User: My target is L-2-amino-thiazoline-4-carboxylic acid hydrolase from Chloroflexota: MADPTPDDVTPADTTSVPPRIEDDRRPITLLQQRGIEAEVLIPFIRRLEAEMGRERAHAVAREVIEEIARQQGRHVSEALGRTDIEGFTHVKESWGGAGGDLTIQTLRQDGEQLDFNVVGCRFAEMYRRMGAEDLGFILSCQRDFSLSEGYSTDLHLERTQTIMQGAPYCDFRYRLARQTDVSEDARAAEATEANGDTPPDGKRD

My starting binder is a nanobody: QLQLVESGGGLVQAGGSMRLSCAASRNFDDEVMGWHRQAPGKQRELVAKIFLGLTIYADSVKGRFTISRDNTKNTVYLQMNSLKVEDTAVYYCAAENLYYRKDYWGQGTQVTVSS

How does it sit on the target?

Model: All structures and binding outcomes here are computed, not measured. Numbering is sequential along each chain and follows no antibody scheme.

The nanobody leans mainly on two loops, CDR2 and CDR3. In CDR2, F51, L52 and L54 gather around target H90, with L54 also reaching target L80, R82 and E86. Binder I56 rests on target R82, and binder K49 hydrogen-bonds to the backbone of target A79. CDR3 lies along the target helix bearing H75, V76 and A79.

User: Is the R26K+Y99L mutant likely to gain or lose affinity?

Model: It is predicted to lose affinity. Binder R26 rests against target P27 and binder Y99 against target L30, whereas their replacements only graze the surface. Binder L54 also loses its contact with target E86 and its backbone hydrogen bond to target H90. Either edit could be responsible.

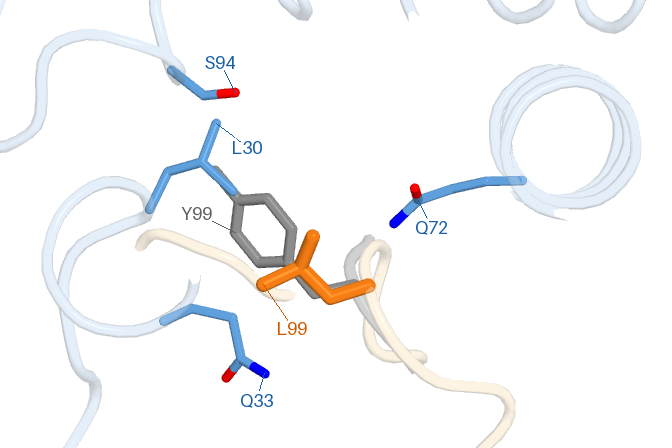
Y99L beside target L30, Q33, Q72 and S94, with the old side chain gray, the new one orange and target residues blue. Dashes in these pictures mark polar contacts in a single prediction; a bond that most other predictions lack is treated as absent in the text.

User: Hypothetically, would V32F+L52R make binding worse or better?

Model: Worse, by prediction. Binder V32 sits against target A79 and L80, and binder L52 against target H90 and E93. The larger replacements may crowd these helices, but the mutant cannot be placed reliably, so that is conjecture.

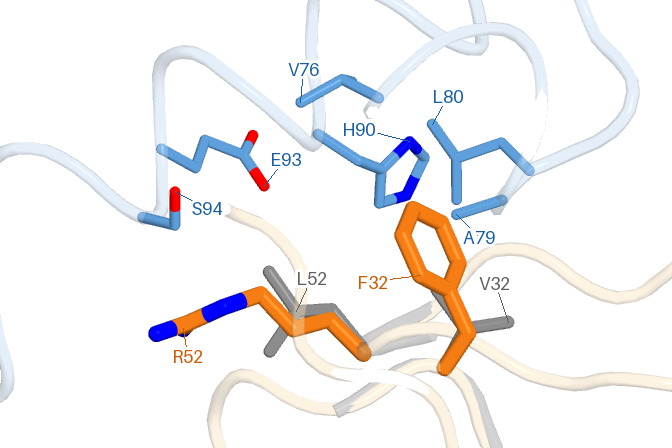
V32F+L52R laid onto the earlier pose, near target A79, L80, H90 and E93.

User: Does the I56Q mutant still hold onto the target as well as before?

Model: Yes, about as well in the model. Binder I56 lies against target R82, while glutamine only brushes target L80 and G81. Binder L54 loses its hydrogen bond to target H90, but binder Y99 gains one to target S94, perhaps compensating. The start remains the running best.

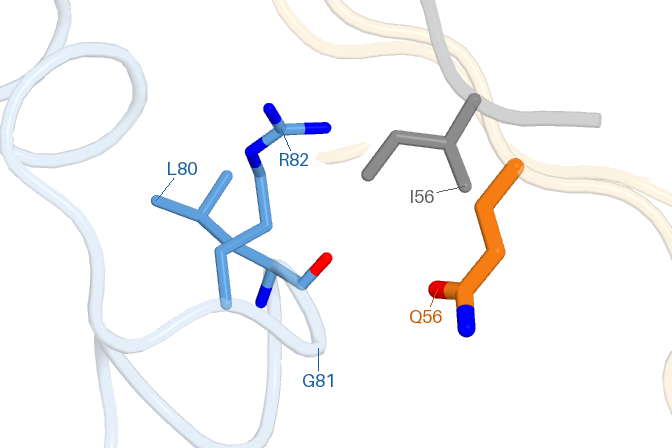
I56Q with target L80, G81 and R82.

User: Is Y100Q expected to enhance or reduce affinity?

Model: It is expected to reduce it. Binder Y100 only skims target R25 and H75, and the mutant has no dependable pose, so the contacts do not explain the loss.

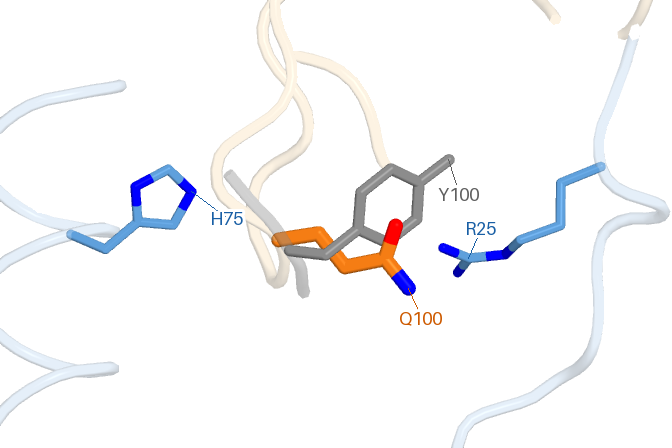
Y100Q laid onto the earlier pose, near target R25 and H75.

User: Could K49P weaken the interaction?

Model: Yes, it is predicted to weaken it greatly. Binder K49 donates a hydrogen bond to the backbone of target A79. Proline cannot do that and may also distort the strand leading into the loop, though the mutant's placement is uncertain.

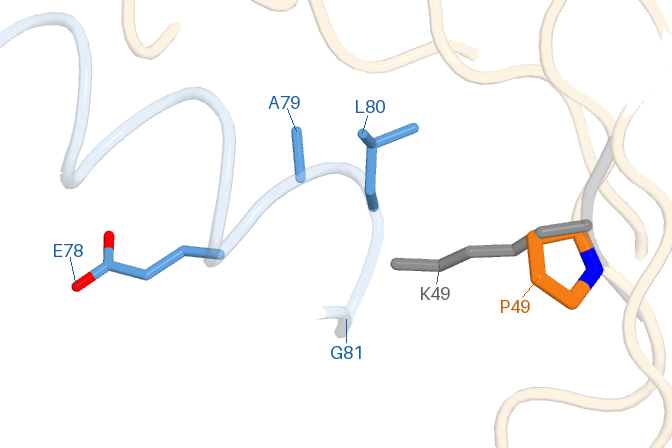
K49P laid onto the earlier pose, near target E78, A79, L80 and G81.

User: Is L54S tolerated without loss of affinity?

Model: No, predicted affinity falls. Binder L54 nestles among target L80, R82, E86 and H90. Serine keeps only R82, hydrogen-bonding to it, and the binder shifts. New hydrogen bonds elsewhere, to target E78 and S94, apparently cannot replace leucine's nonpolar bulk.

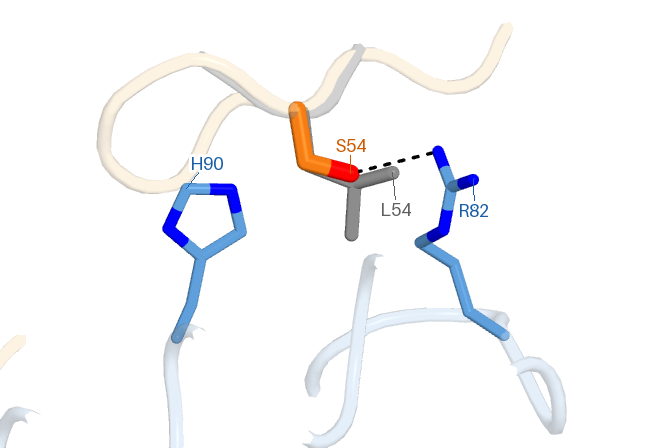
L54S with target R82 and H90, the old binder laid onto the new pose.

User: Assess whether L98Y+R101K is likely to gain or lose affinity.

Model: A large loss is predicted. Binder L98 contacts target V76, and binder R101 lies against target H75. Tyrosine may be too big for leucine's spot, but with paired edits and no trustworthy pose, the cause stays open.

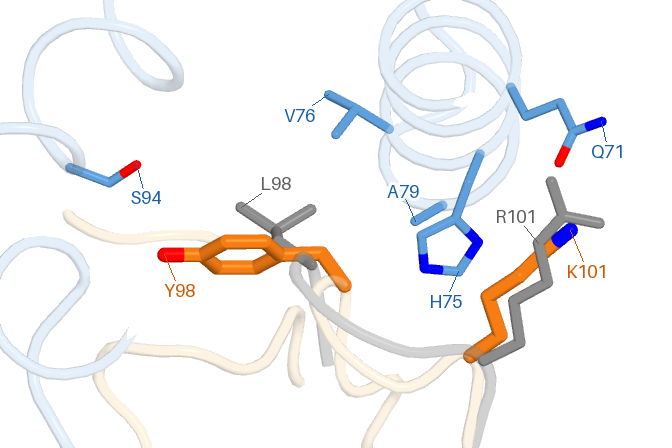
L98Y+R101K laid onto the earlier pose, near target H75, V76 and A79.

User: Would N97H make this a worse binder or a better one?

Model: Far better, according to the prediction, and this mutant becomes the running best. Binder position 97 keeps its backbone hydrogen bond to target H75, and the changes appear next door. Binder L98 adds contact with target L80, while binder Y99 leaves target L30 for Q72 and V76. Histidine may act indirectly, shaping CDR3 so that these hydrophobic side chains settle onto the helix.

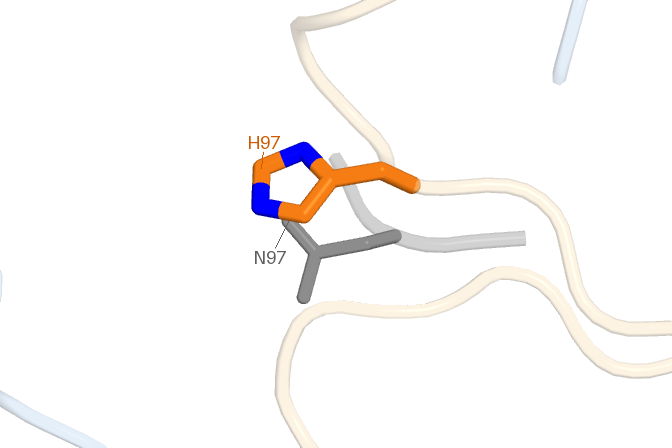
N97H, with no target residue near enough to be drawn.

User: Does the R101P+D103S mutant hold on as well as the running best?

Model: Yes, and it is modelled to hold on better, so both edits carry forward. In the running best, binder R101 contacts target H75 and forms a salt bridge with target E78, whereas proline merely brushes H75. Binder position 103 has no lasting contact either way. The contacts do not explain the gain, though a more favorable loop shape might.

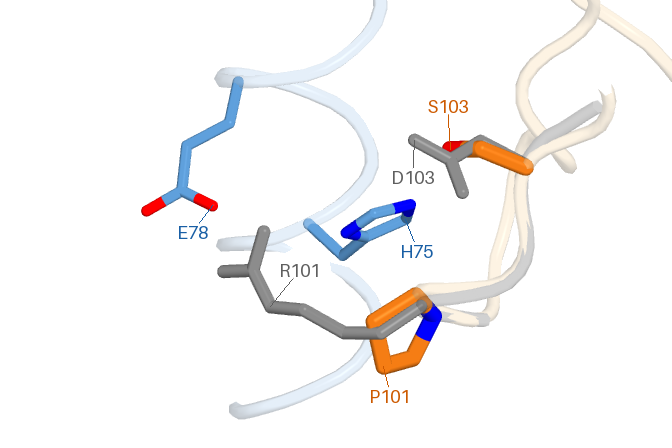
R101P+D103S with target H75 and E78.

User: Should I expect G53S+I56V to be affinity-enhancing or affinity-reducing?

Model: It is expected to be enhancing, and both edits join the running best. Binder G53 hardly reaches target H90, while serine, with its small polar side chain, hydrogen-bonds to it. Valine preserves binder position 56's contact with target R82. Binder K49 adds a hydrogen bond to the backbone of target E78, and binder L54 reaches target G87, although binder N27 leaves target P27. Serine's bond plausibly helps, but neither edit is tested alone.

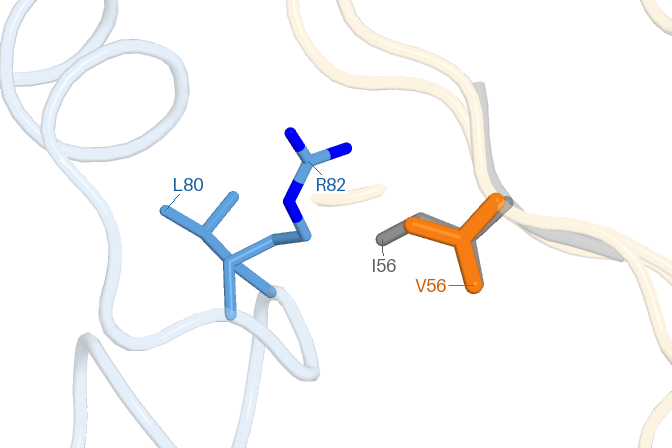
I56V with target L80 and R82.

User: Could R26F+L54Y weaken the interaction?

Model: Yes, the computed weakening is large. Binder position 26 has little contact before or after. Tyrosine at binder position 54 hydrogen-bonds to the backbone of target L80 but gives up leucine's contacts with target E86 and G87. The pose moves, breaking the hydrogen bonds to target H90 and E78 and separating binder V56 from target R82. The ring may be too bulky here, though R26F could contribute.

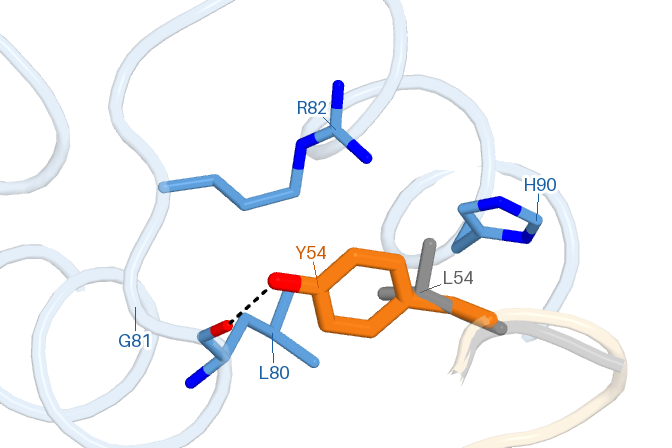
L54Y with target L80, G81, R82 and H90, the old binder laid onto the new pose.

User: Can the binder take L52D+Y104I without losing affinity?

Model: No, the model has it losing affinity. Binder L52 rests on target H90. Aspartate keeps that contact and adds a hydrogen bond, but brings a negative charge close to target E93. The binder shifts, and its S53 loses the bond to target H90. Repulsion is a plausible cause, although Y104I, with no steady target contact, could matter indirectly.

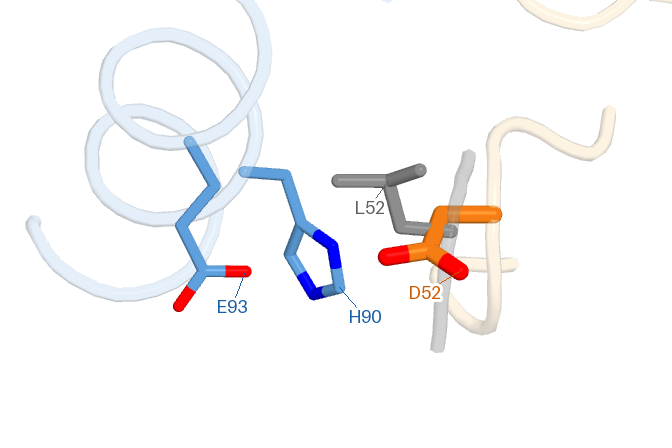
L52D with target H90 and E93.

User: Is V56K+Y100L more likely to gain affinity or lose it?

Model: It is predicted to lose a great deal. In the running best, binder Y100 hydrogen-bonds to target Q33 and, through its backbone, to target H75, and leucine keeps neither bond. Binder V56 lies against target R82, whereas lysine turns to target G81 and bonds to its backbone, perhaps avoiding arginine's like charge. Both edits may hurt.

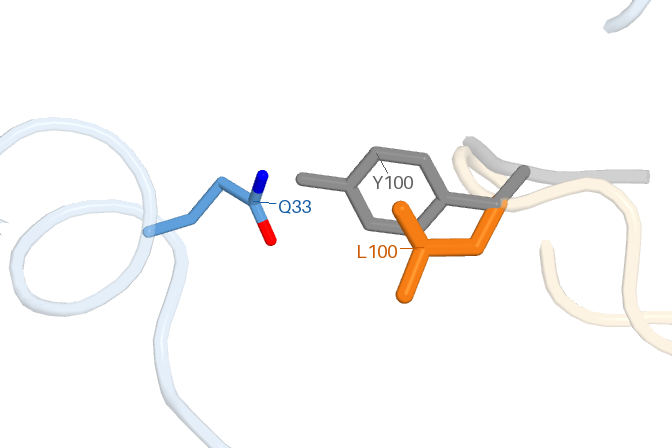
Y100L with target Q33, the old binder laid onto the new pose.

User: Hypothetically, would K102R make binding worse or better?

Model: Neither, in the prediction, and the edit is not kept. Both side chains are positive, and neither steadily touches the target. Elsewhere, binder Q1 gains a hydrogen bond to target D24, while binder Y100 loses its bond to target Q33.

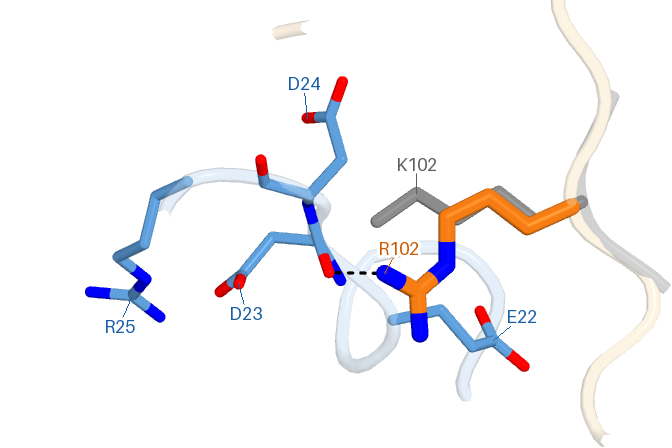
K102R with target E22, D23, D24 and R25.

User: Does the D30P+L98V mutant still grip the target as well?

Model: No, its modelled grip is weaker. Binder D30 only grazes target I28, and proline makes no lasting contact. Binder L98 spans target V76 and L80, while the shorter valine keeps just V76. The pose also shifts, parting binder L54 from target G87 and breaking binder Y100's bond to target Q33.

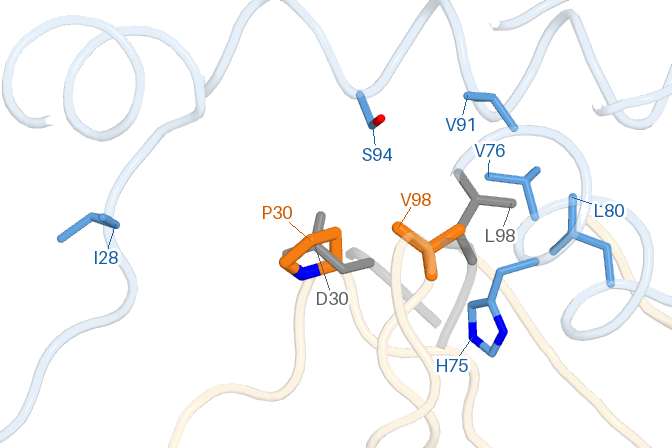
D30P+L98V with target I28, H75, V76 and L80.

User: Is L98V alone expected to enhance or reduce affinity?

Model: It is expected to reduce it, so this edit is costly even without D30P. Leucine's packing against target V76 and L80 gives way to glancing contacts. Valine is also hydrophobic but one carbon shorter, which suggests that this patch needs reach as well.

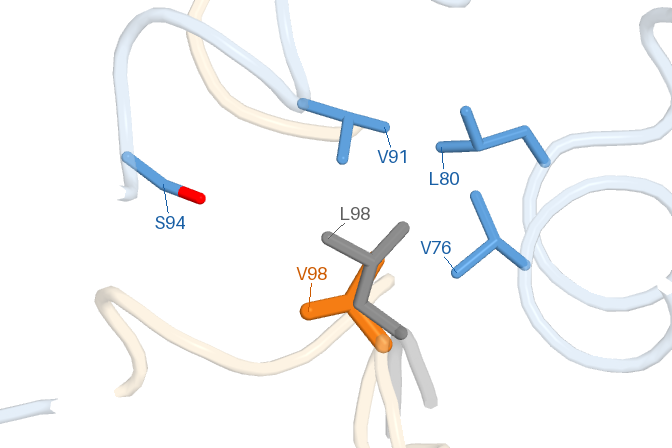
L98V with target V76, L80, V91 and S94.

User: Might S53N+L54K weaken the interaction?

Model: Yes, severely, by prediction. Binder S53 hydrogen-bonds to target H90, and binder L54 fills the space between target L80, R82 and H90. Lysine would put a positive charge near R82, and asparagine may fit less well than serine. The mutant has no reliable pose to confirm either idea.

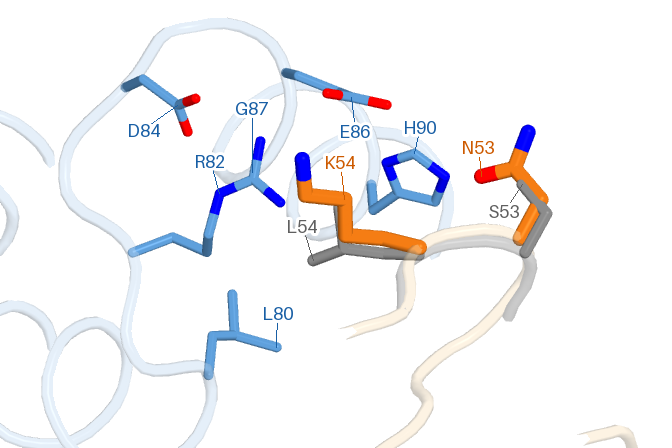
S53N+L54K laid onto the earlier pose, near target L80, R82, E86 and H90.

User: Is L54F tolerated with affinity intact?

Model: No, predicted affinity drops sharply. Phenylalanine retains target L80, R82 and H90 but loses leucine's contacts with target E86 and G87, along with the backbone bond to H90. The binder shifts, losing its bonds to target E78 and Q33 and its V56 contact with target R82. Since serine also fares poorly, the site seems to select for leucine's size and branched shape.

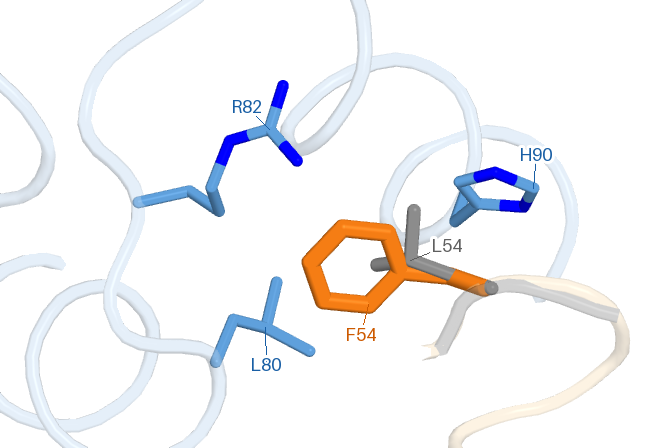
L54F with target L80, R82 and H90, the old binder laid onto the new pose.

User: Which design is best overall?

Model: The one carrying G53S+I56V+N97H+R101P+D103S, which is predicted to bind far better than the start and has a confidently modelled interface. Its sequence is: QLQLVESGGGLVQAGGSMRLSCAASRNFDDEVMGWHRQAPGKQRELVAKIFLSLTVYADSVKGRFTISRDNTKNTVYLQMNSLKVEDTAVYYCAAEHLYYPKSYWGQGTQVTVSS

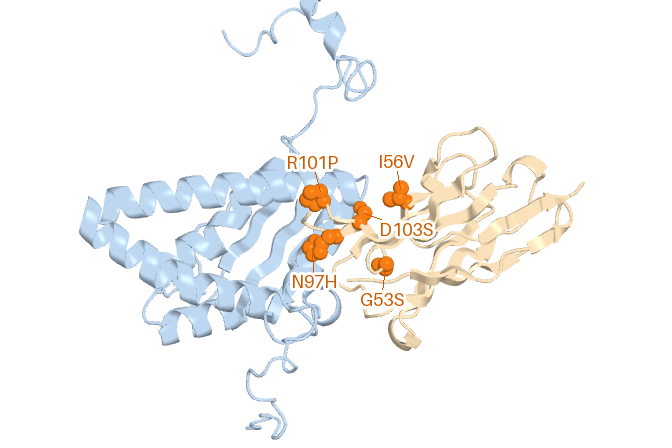
The final complex, with the target pale blue, the binder pale orange and side chains that differ from the start as orange spheres.

User: What does this target want from a binder?

Model: The predictions favor closely fitted hydrophobic side chains around target V76, L80 and H90, bordered by hydrogen bonds.

In CDR2, that means leucine at 54, with F51 and L52 against target H90 and K49 bonding to the target backbone at E78 and A79. Serine at binder position 53 and valine at 56 are favored as a pair.

In CDR3, they favor leucine at 98 to span target V76 and L80, and tyrosines at 99 and 100, which hydrogen-bond to target W95 and Q33 respectively. Histidine at binder position 97 gives the clearest gain, probably by positioning its neighbors, and binder P101 and S103 help when introduced together.

The predictions argue against a small polar or aromatic residue at binder position 54, proline at 49, a shorter side chain at 98 and replacing the tyrosine at 100. Less certainly, because the evidence comes from paired edits, they also disfavor negative charge near target E93 and positive charge near target R82.